Researcher: The target is S-protein homolog 23 from Arabidopsis thaliana: AGIRIGNELKNKKLLWMRCYSKDDVIGPLIIPIGGHRFNYFGTNIFATTRFMCTLRQGPNYRHHQNFTAFKLYSASDDGGVWDWRAREDGIYLKIKAERGVN

The starting minibinder has 63 residues: MSDDFSDEEIDELMIELTPAMEEALKELGIDEIEVPTSVWKGNQRRAYRRAQRILRELRRRLQ

Computed backbone of the complex, before any changes:
């Protein structure tokens, strides 16, 4: 299970990120120009895993969004990797028919 | 549907569309799509309504 966050902002903007769940915190950290960050984690067989993320765009970090970056819908599902892209007009999710499993 | 949902409620509604979209893509034979799920500023309700239109179009193509 994981979260991928890609920085596709224009004009050499850095992307600040921090993600958290009930038990874990990822970041805060800076995703470089044109870069990305994979964040892998295990899922508990007795609990539904949900991560929230905050993204802020540089250089002054005034614009931000808080959103559900990962949610496990079934105990038998590993959840795959949720692939997010930060762009000038907003945040996009790449929704896939196959999340790495057939 | 209420026009006065908070941003947190919109986030919850948005994320609930994800499994329905995955199922529709699988049945249509489409590998993936990119969905604008939020905007940096402004009313998130518009992003949600755009996502709803995408799902309705996918489902319409299945019929």
């Amino acid at each position: 299970a994981g979260i991928r966050i890609g920085n596709e902002l224009k004009n050499k903007k850095l992307l600040w990120m921090r993600c958290y769940s009930k038990d874990d915190v990822i970041g805060p950290l800076i995703i470089p120009i044109g870069g990305h960050r994979f964040n892998y984690f295990g899922t508990n067989i007795f609990a539904t895993t949900r991560f929230m993320c905050t993204l802020r765009q540089g250089p002054n970090y005034r614009h931000h969004q808080n959103f559900t970056a990962f949610k496990l819908y079934s105990a038998s599902d590993d959840g795959g990797v949720w692939d997010w892209r930060a762009r000038e007009d907003g945040i996009y999710l790449k929704i896939k028919a196959e999340r790495g499993v057939n | 549907m209420s026009d006065d949902f908070s941003d947190e409620e919109i986030d919850e509604l948005m994320i609930e569309l994800t499994p329905a979209m995955e199922e529709a893509l699988k049945e249509l034979g489409i590998d993936e799509i990119e969905v604008p799920t939020s905007v940096w500023k402004g009313n998130q309700r518009r992003a949600y309504r755009r996502a709803q239109r995408i799902l309705r179009e996918l489902r319409r193509r299945l019929q």

Where do they meet?

Modeller: A binder strand pairs with the target's backbone from Ile91 to Ile95. The binder's first helix lies along target Phe67, Thr68, Tyr73 and Trp82, and the loop after its strand reaches target His63 to Gln65. Every structure here, and every gain, loss or unchanged result, is a computational estimate rather than a measurement.

Researcher: What happens when the binder takes p.Asp7Glu/p.Thr37Met/p.Lys41Asp?

Modeller: Asp7 has no steady partner, Thr37 touches target Trp84 and hydrogen-bonds to Ile91, and Lys41 rests on target His63. The candidate ranks about level, so the start remains the running best. Met37 adds target Leu93 and Asp41 hydrogen-bonds to target His63 and His64, but contacts lost at binder Asp11 may offset this.

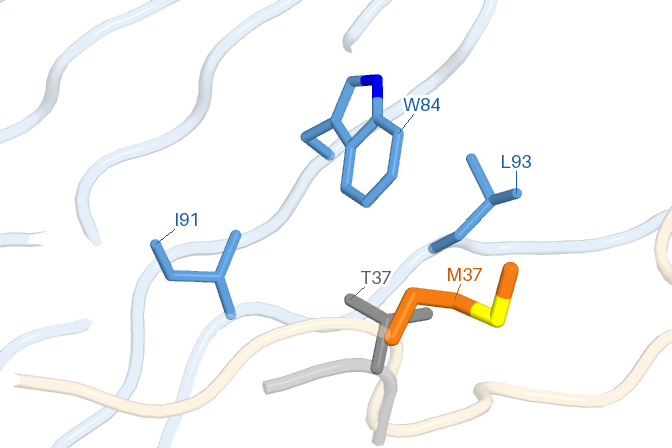
The p.Thr37Met swap, with the old side chain gray, the new one orange, and target Trp84, Ile91 and Leu93 blue. In every panel, a dashed line is a polar contact in that particular model; the discussion ignores those that don't recur across predictions.

Researcher: What about p.Asp11Ile/p.Glu32Val/p.Trp40Asn?

Modeller: Asp11 hydrogen-bonds to target Thr68, Glu32 forms a salt bridge with target Lys94, and Trp40 nestles among target Leu9, Leu55, Ala86 and Ile91. Predicted binding is far weaker, with no reliable placement of the binder. Removing the large ring from that pocket is a plausible cause, though the other swaps may contribute.

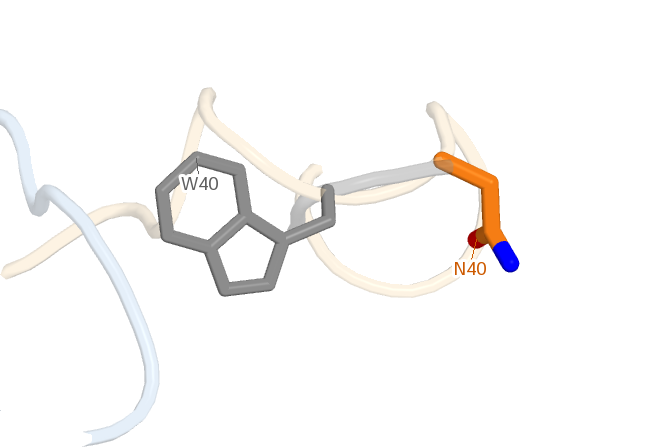
The p.Trp40Asn swap, with the old binder laid onto the new pose.

Researcher: And p.Glu16Trp/p.Ser38Leu/p.Trp40Leu?

Modeller: Helix residue Glu16 pairs with target Lys71, strand residue Ser38 touches target Gln65, and Trp40 fills its pocket. This is a large predicted loss, and the pose is again uncertain. Leucine is hydrophobic but may be too small to replace tryptophan, although that swap is not isolated.

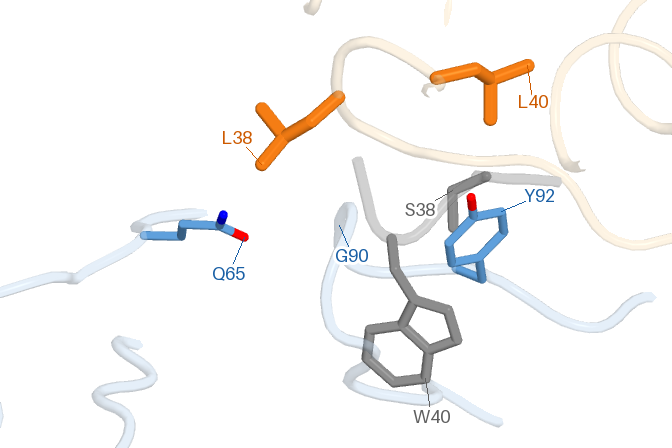
The p.Trp40Leu/p.Ser38Leu swaps near target Gln65, Gly90 and Tyr92, with the old binder overlaid on the new pose.

Researcher: How does p.Asp11Gln/p.Glu32Ser/p.Ile33Val fare?

Modeller: Asp11 contacts target Phe67 and Thr68, Glu32 meets target Lys94 and Lys96, and Ile33 pairs backbones with target Ile95. The candidate ranks higher and becomes the running best. Gln11 keeps Phe67, Ser32 touches both lysines without a salt bridge, and Val33 preserves the pairing. Binder Glu12 gains a hydrogen bond to target Thr68 and binder Thr18 reaches Ile95, so the helix may sit better.

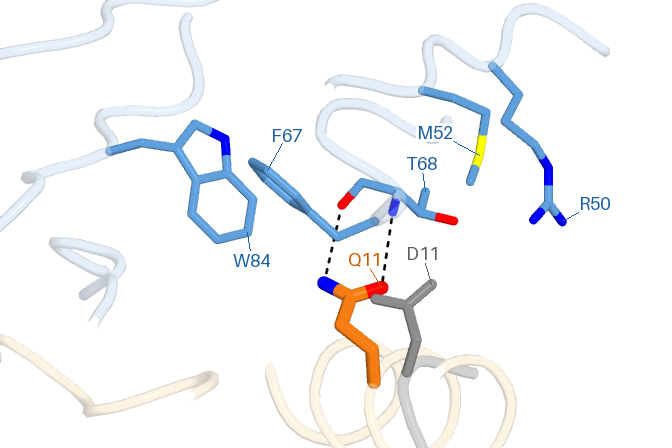
The p.Asp11Gln swap near target Arg50, Phe67 and Thr68.

Researcher: What does p.Asp7Glu/p.Lys26Arg/p.Lys41Asp do?

Modeller: Asp7 and Lys26 only graze target Gln65 and Ala97, respectively, while Lys41 lies against the similarly charged target Arg62. Predicted binding is essentially unchanged, and the swaps are not kept. Glu7 and Arg26 engage little, while Asp41 bonds to target His63 and His64. The contacts do not explain why removing the like-charge pairing brings no net gain.

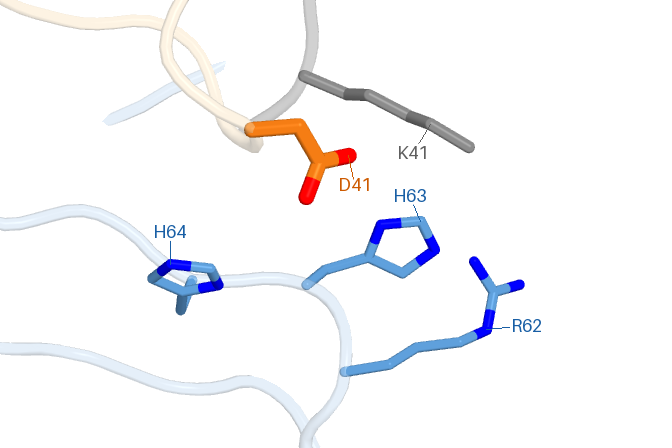
The p.Lys41Asp swap beside target Arg62, His63 and His64.

Researcher: What comes of p.Ile15Leu/p.Lys26Glu/p.Thr37Met?

Modeller: Ile15's backbone hydrogen-bonds to target Tyr73, Lys26 brushes target Ala97, and Thr37 lies against target Trp84 and Leu93. The set is computed to be very unfavorable and is dropped. No dependable pose emerges, so contacts cannot show why.

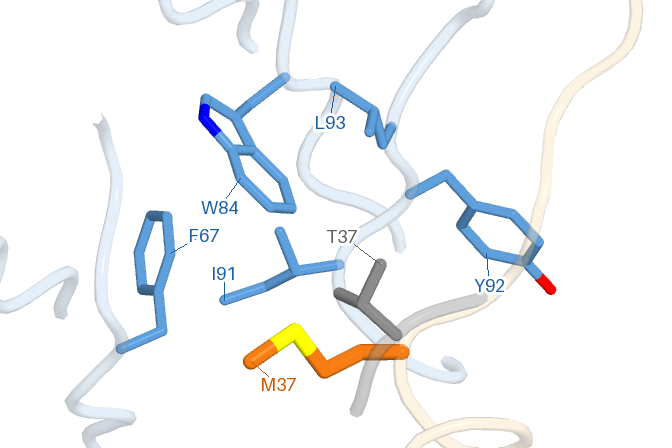
The p.Thr37Met swap with target Phe67, Trp84 and Leu93.

Researcher: And p.Ile15Leu/p.Ser38Phe/p.Gln44Ser?

Modeller: Ile15 has that backbone bond, Ser38 bonds to target His64 and Ile91, and loop residue Gln44 skims His64. The candidate ranks far lower, leaving the running best in place. Leu15 meets target Tyr73 and Trp82, and Phe38 meets target Phe67 and Trp84, which looks suitable. However, binder Glu12 loses target Arg50 and Thr68, and binder Thr18 loses target Ile95, so this combination may unsettle the helix.

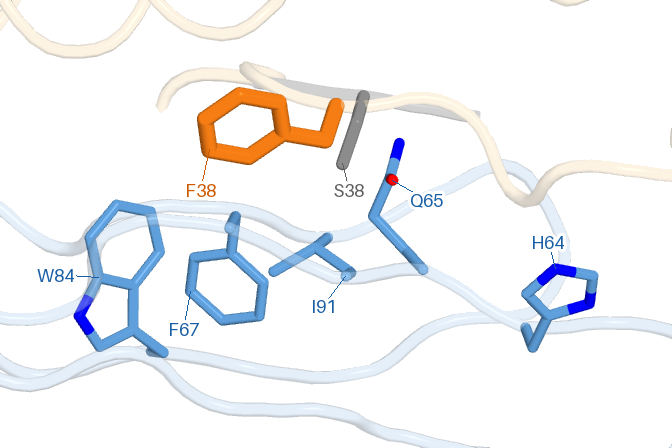
The p.Ser38Phe swap among target His64, Phe67, Trp84 and Ile91.

Researcher: What about p.Thr18Ile/p.Thr37Met/p.Lys41Asp?

Modeller: Thr18 touches target Ile95, Thr37 touches target Trp84 and Leu93, and Lys41 still sits by target Arg62. Predicted binding is stronger, making this the running best. Ile18 spans target Trp82, Leu93 and Ile95, Met37 keeps threonine's packing partners, and Asp41 bonds to target His63 and His64. The latter two swaps appeared in a neutral candidate, so better hydrophobic coverage by Ile18 is a reasonable guess, but the different backgrounds prevent assigning credit.

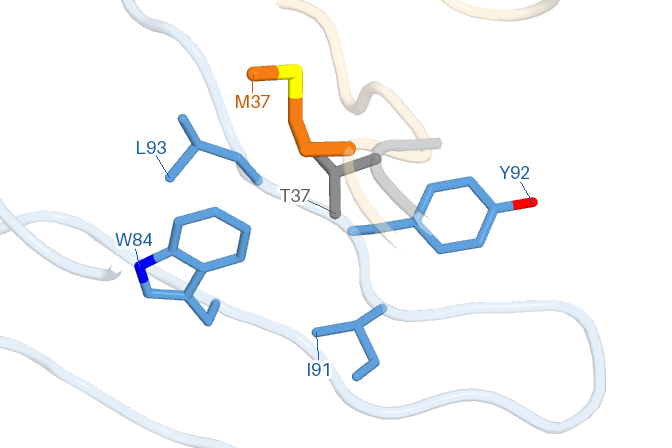
The p.Thr37Met swap beside target Trp84, Ile91, Tyr92 and Leu93.

Researcher: How does p.Lys26Glu/p.Ser38Ala/p.Asp41Gln compare?

Modeller: Lys26 rests on target Ala97, Ser38 touches target Phe67 and Ile91, and Asp41 holds the two target histidines. This is probably a predicted loss, and it is not kept. Glu26 approaches the similarly charged target Glu98, Ala38 loses Phe67, and Gln41 gives up the histidine bonds. Any of these could contribute.

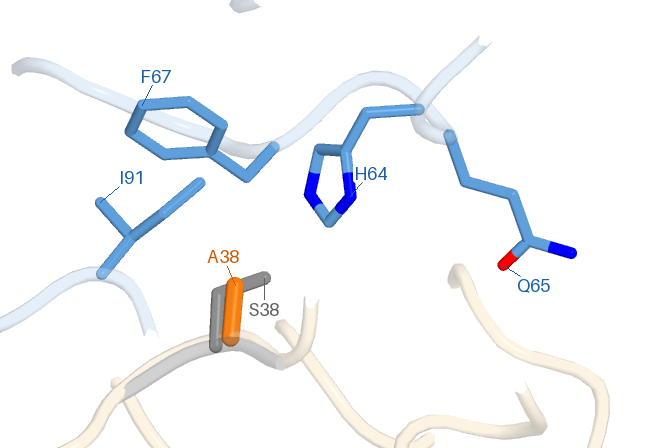
The p.Ser38Ala swap near target His64, Gln65, Phe67 and Ile91.

Researcher: What does p.Asp7Glu/p.Ile15Leu/p.Gln44Ser bring?

Modeller: Asp7 has no stable contact, Ile15 lies against target Thr68, Lys71, Tyr73 and Trp82, and Gln44 hardly reaches target Gln65. There is a slight predicted gain, and all three carry forward. Leu15 keeps most of those contacts, while Glu7 and Ser44 have no steady partners, so the reason is unclear. Leu15 also appeared in two large predicted losses, suggesting that context matters.

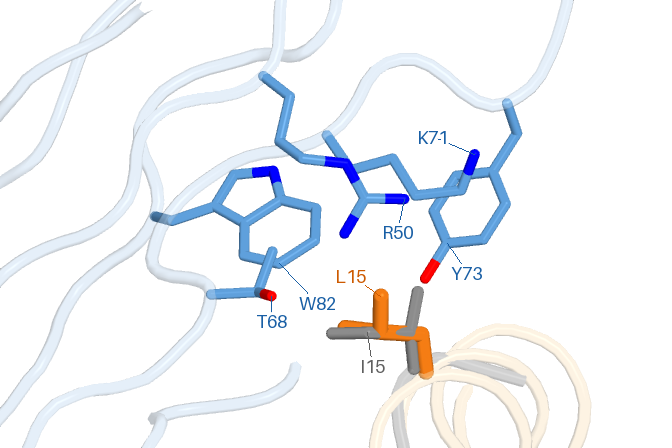
The p.Ile15Leu swap among target Thr68, Lys71, Tyr73 and Trp82.

Researcher: And p.Glu22Leu/p.Val33Ile/p.Ser38Trp?

Modeller: Helix residue Glu22 forms a salt bridge with target Arg99, Val33 pairs with target Ile95, and Ser38 touches target Phe67 and Ile91. The swaps are predicted to be harmful and are set aside. Ile33 keeps the pairing and Trp38 reaches target Trp84, but Leu22 loses the salt bridge and binder Ile18 loses Ile95. The missing charge or tryptophan's bulk may outweigh the added packing.

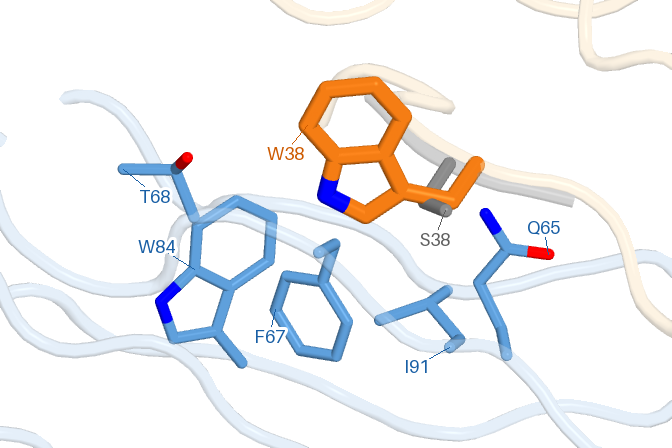
The p.Ser38Trp swap near target Gln65, Phe67, Trp84 and Ile91.

Researcher: What happens with p.Asp31Lys/p.Val33Ile/p.Asp41Arg?

Modeller: Asp31 and Val33 pair backbones with target Ala97 and Ile95, and Asp41 bonds to the target histidines. The set is predicted to be harmless, without displacing the running best. Both pairings survive, presumably because they depend little on side chains. Arg41 has no lasting contact, so the histidine bonds seem dispensable, or are offset by new bonds from binder Glu7 and Gln11.

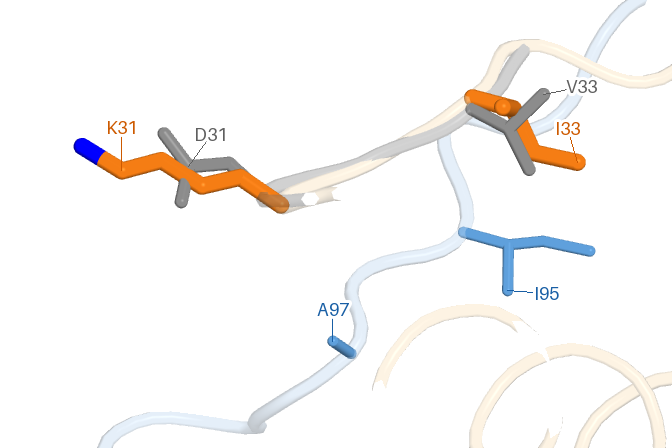
The p.Asp31Lys/p.Val33Ile swaps alongside target Ile95 and Ala97.

Researcher: How about p.Glu34Tyr/p.Met37Trp/p.Asp41His?

Modeller: Strand residue Glu34 forms salt bridges with target Arg85 and Arg87, Met37 covers target Trp84 and Leu93, and Asp41 holds the histidines. Predicted binding is weaker, so nothing carries forward. Tyr34 hydrogen-bonds to Arg85 but lacks the charge, and His41 merely grazes target Gln65. Trp37 reaches target Ile95 while binder Ile18 loses it. Lost charge pairing and crowding are both plausible causes.

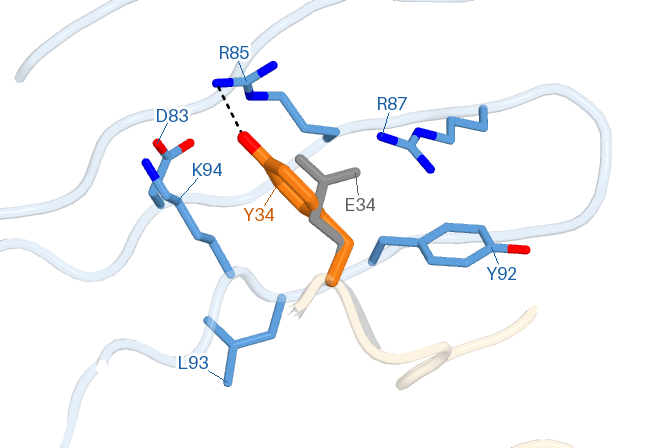
The p.Glu34Tyr swap with target Arg85, Arg87, Tyr92 and Lys94.

Researcher: What about p.Glu23Ala/p.Lys26Arg/p.Ser38Phe?

Modeller: Helix residue Glu23 has no steady partner, Lys26 touches target Ala97, and Ser38 touches target Phe67 and Ile91. This is computed to be favorable and becomes the running best. Ala23 stays out of contact, Arg26 hydrogen-bonds to Ala97's backbone, and Phe38 lies against target Phe67 and Trp84. These additions may outweigh the bonds that the binder's own Arg50 loses to target Asp89 and Tyr92. Phe38 earlier belonged to a large predicted loss, so its aromatic packing may need support from binder Ile18 and Met37.

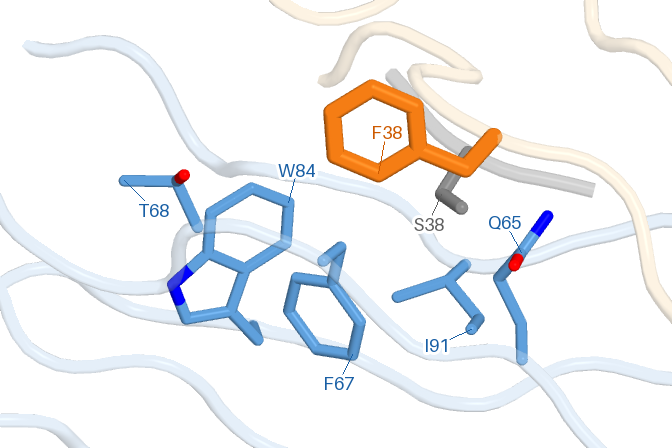
The p.Ser38Phe swap beside target Phe67, Thr68, Trp84 and Ile91.

Researcher: And p.Gln11His/p.Ile18Tyr/p.Phe38Met?

Modeller: Gln11 contacts target Asn66 and Phe67, Ile18 covers target Trp82, Leu93 and Ile95, and Phe38 meets target Phe67 and Trp84. The candidate ranks lower and is not kept. All three replacements retain those partners and add others, so the contacts explain little. The fit may be poorer, and binder Glu34 does lose its bridge to target Arg85.

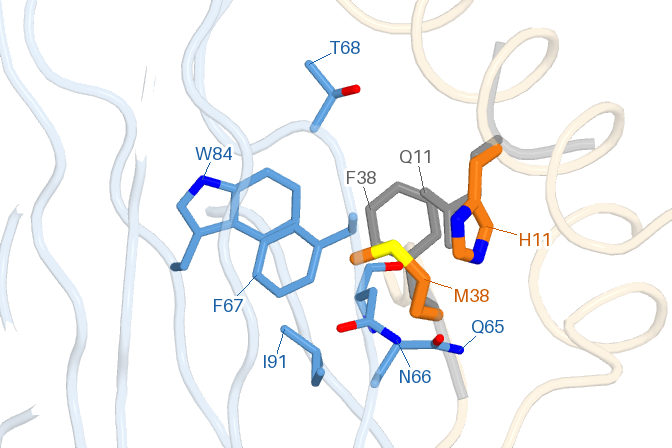
The p.Phe38Met/p.Gln11His swaps near target Gln65, Asn66, Phe67 and Trp84.

Researcher: What does p.Ile18Thr/p.Ser32Glu/p.Phe38Ser do?

Modeller: Ile18 and Phe38 cover those same hydrophobic residues, and Ser32 touches target Lys94 and Lys96. Predicted binding is much weaker, with no trustworthy pose, and the running best stands. Shrinking two nonpolar side chains may remove important packing. Yet all three swaps restore starting residues, so their effect probably depends on the surrounding sequence.

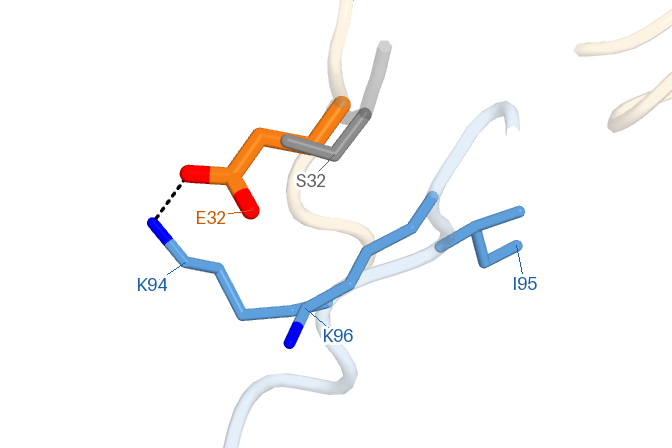
The p.Ser32Glu swap next to target Lys94, Ile95 and Lys96.

Researcher: How does p.Gln11Thr/p.Ser32Ile/p.Phe38Glu fare?

Modeller: Gln11 bonds to the backbone of target Asn66, Ser32 touches the two target lysines, and Phe38 meets target Phe67 and Trp84. The result is a predicted loss, and the swaps are dropped. Thr11 only brushes target Thr68, Ile32 keeps both lysines, and Glu38 loses Trp84. Threonine's shorter reach and a charge beside nonpolar residues may both count against it.

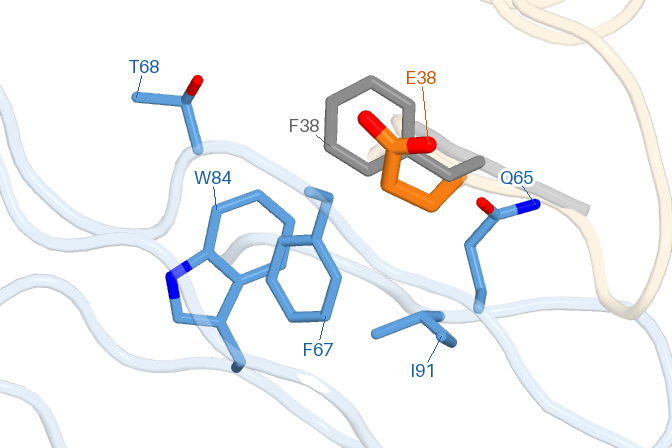
The p.Phe38Glu swap among target Gln65, Phe67, Trp84 and Ile91.

Researcher: Which design is best overall?

Modeller: The one that gains p.Glu23Ala/p.Lys26Arg/p.Ser38Phe. It also carries p.Asp11Gln/p.Glu32Ser/p.Ile33Val, p.Thr18Ile/p.Thr37Met/p.Lys41Asp and p.Asp7Glu/p.Ile15Leu/p.Gln44Ser. It ranks far higher than the start, with a confidently predicted interface.

Its sequence is: MSDDFSEEEIQELMLELIPAMEAALRELGIDSVEVPMFVWDGNSRRAYRRAQRILRELRRRLQ

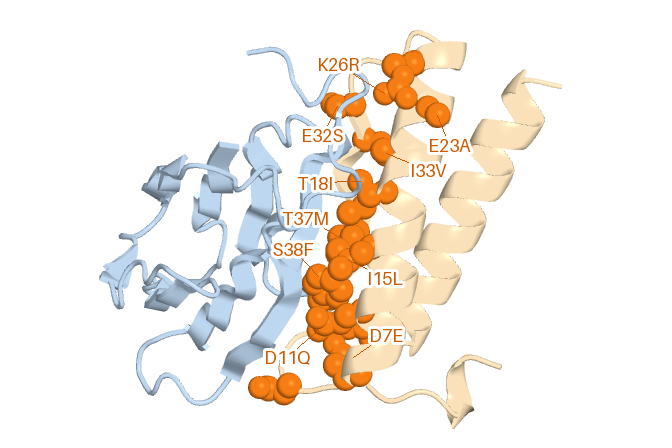
The final complex, with the target pale blue, the binder pale orange, and side chains that differ from the start as orange spheres.

Researcher: What does this target want from a binder?

Modeller: The predictions favor backbone pairing from binder positions 31 to 38 along target Ala97 to Ile91, followed by tryptophan at 40 in the pocket around target Leu55 and Ala86. They favor nonpolar cover over target Phe67, Trp82, Trp84, Leu93 and Ile95, supplied jointly by binder Ile18, Met37 and Phe38.

Around that core, they favor binder Glu22 and Glu34 facing target arginines, with Gln11 and Arg26 reaching the target's backbone. Binder Asp41 suits the target histidines but appears replaceable, and position 33 accepts valine or isoleucine.

They disfavor candidates that shrink binder Trp40, remove those glutamates, put glutamate at 26 or 38, or put tryptophan at 37 or 38. Because the swaps come in groups, each preference is an inference that may change with the neighboring residues.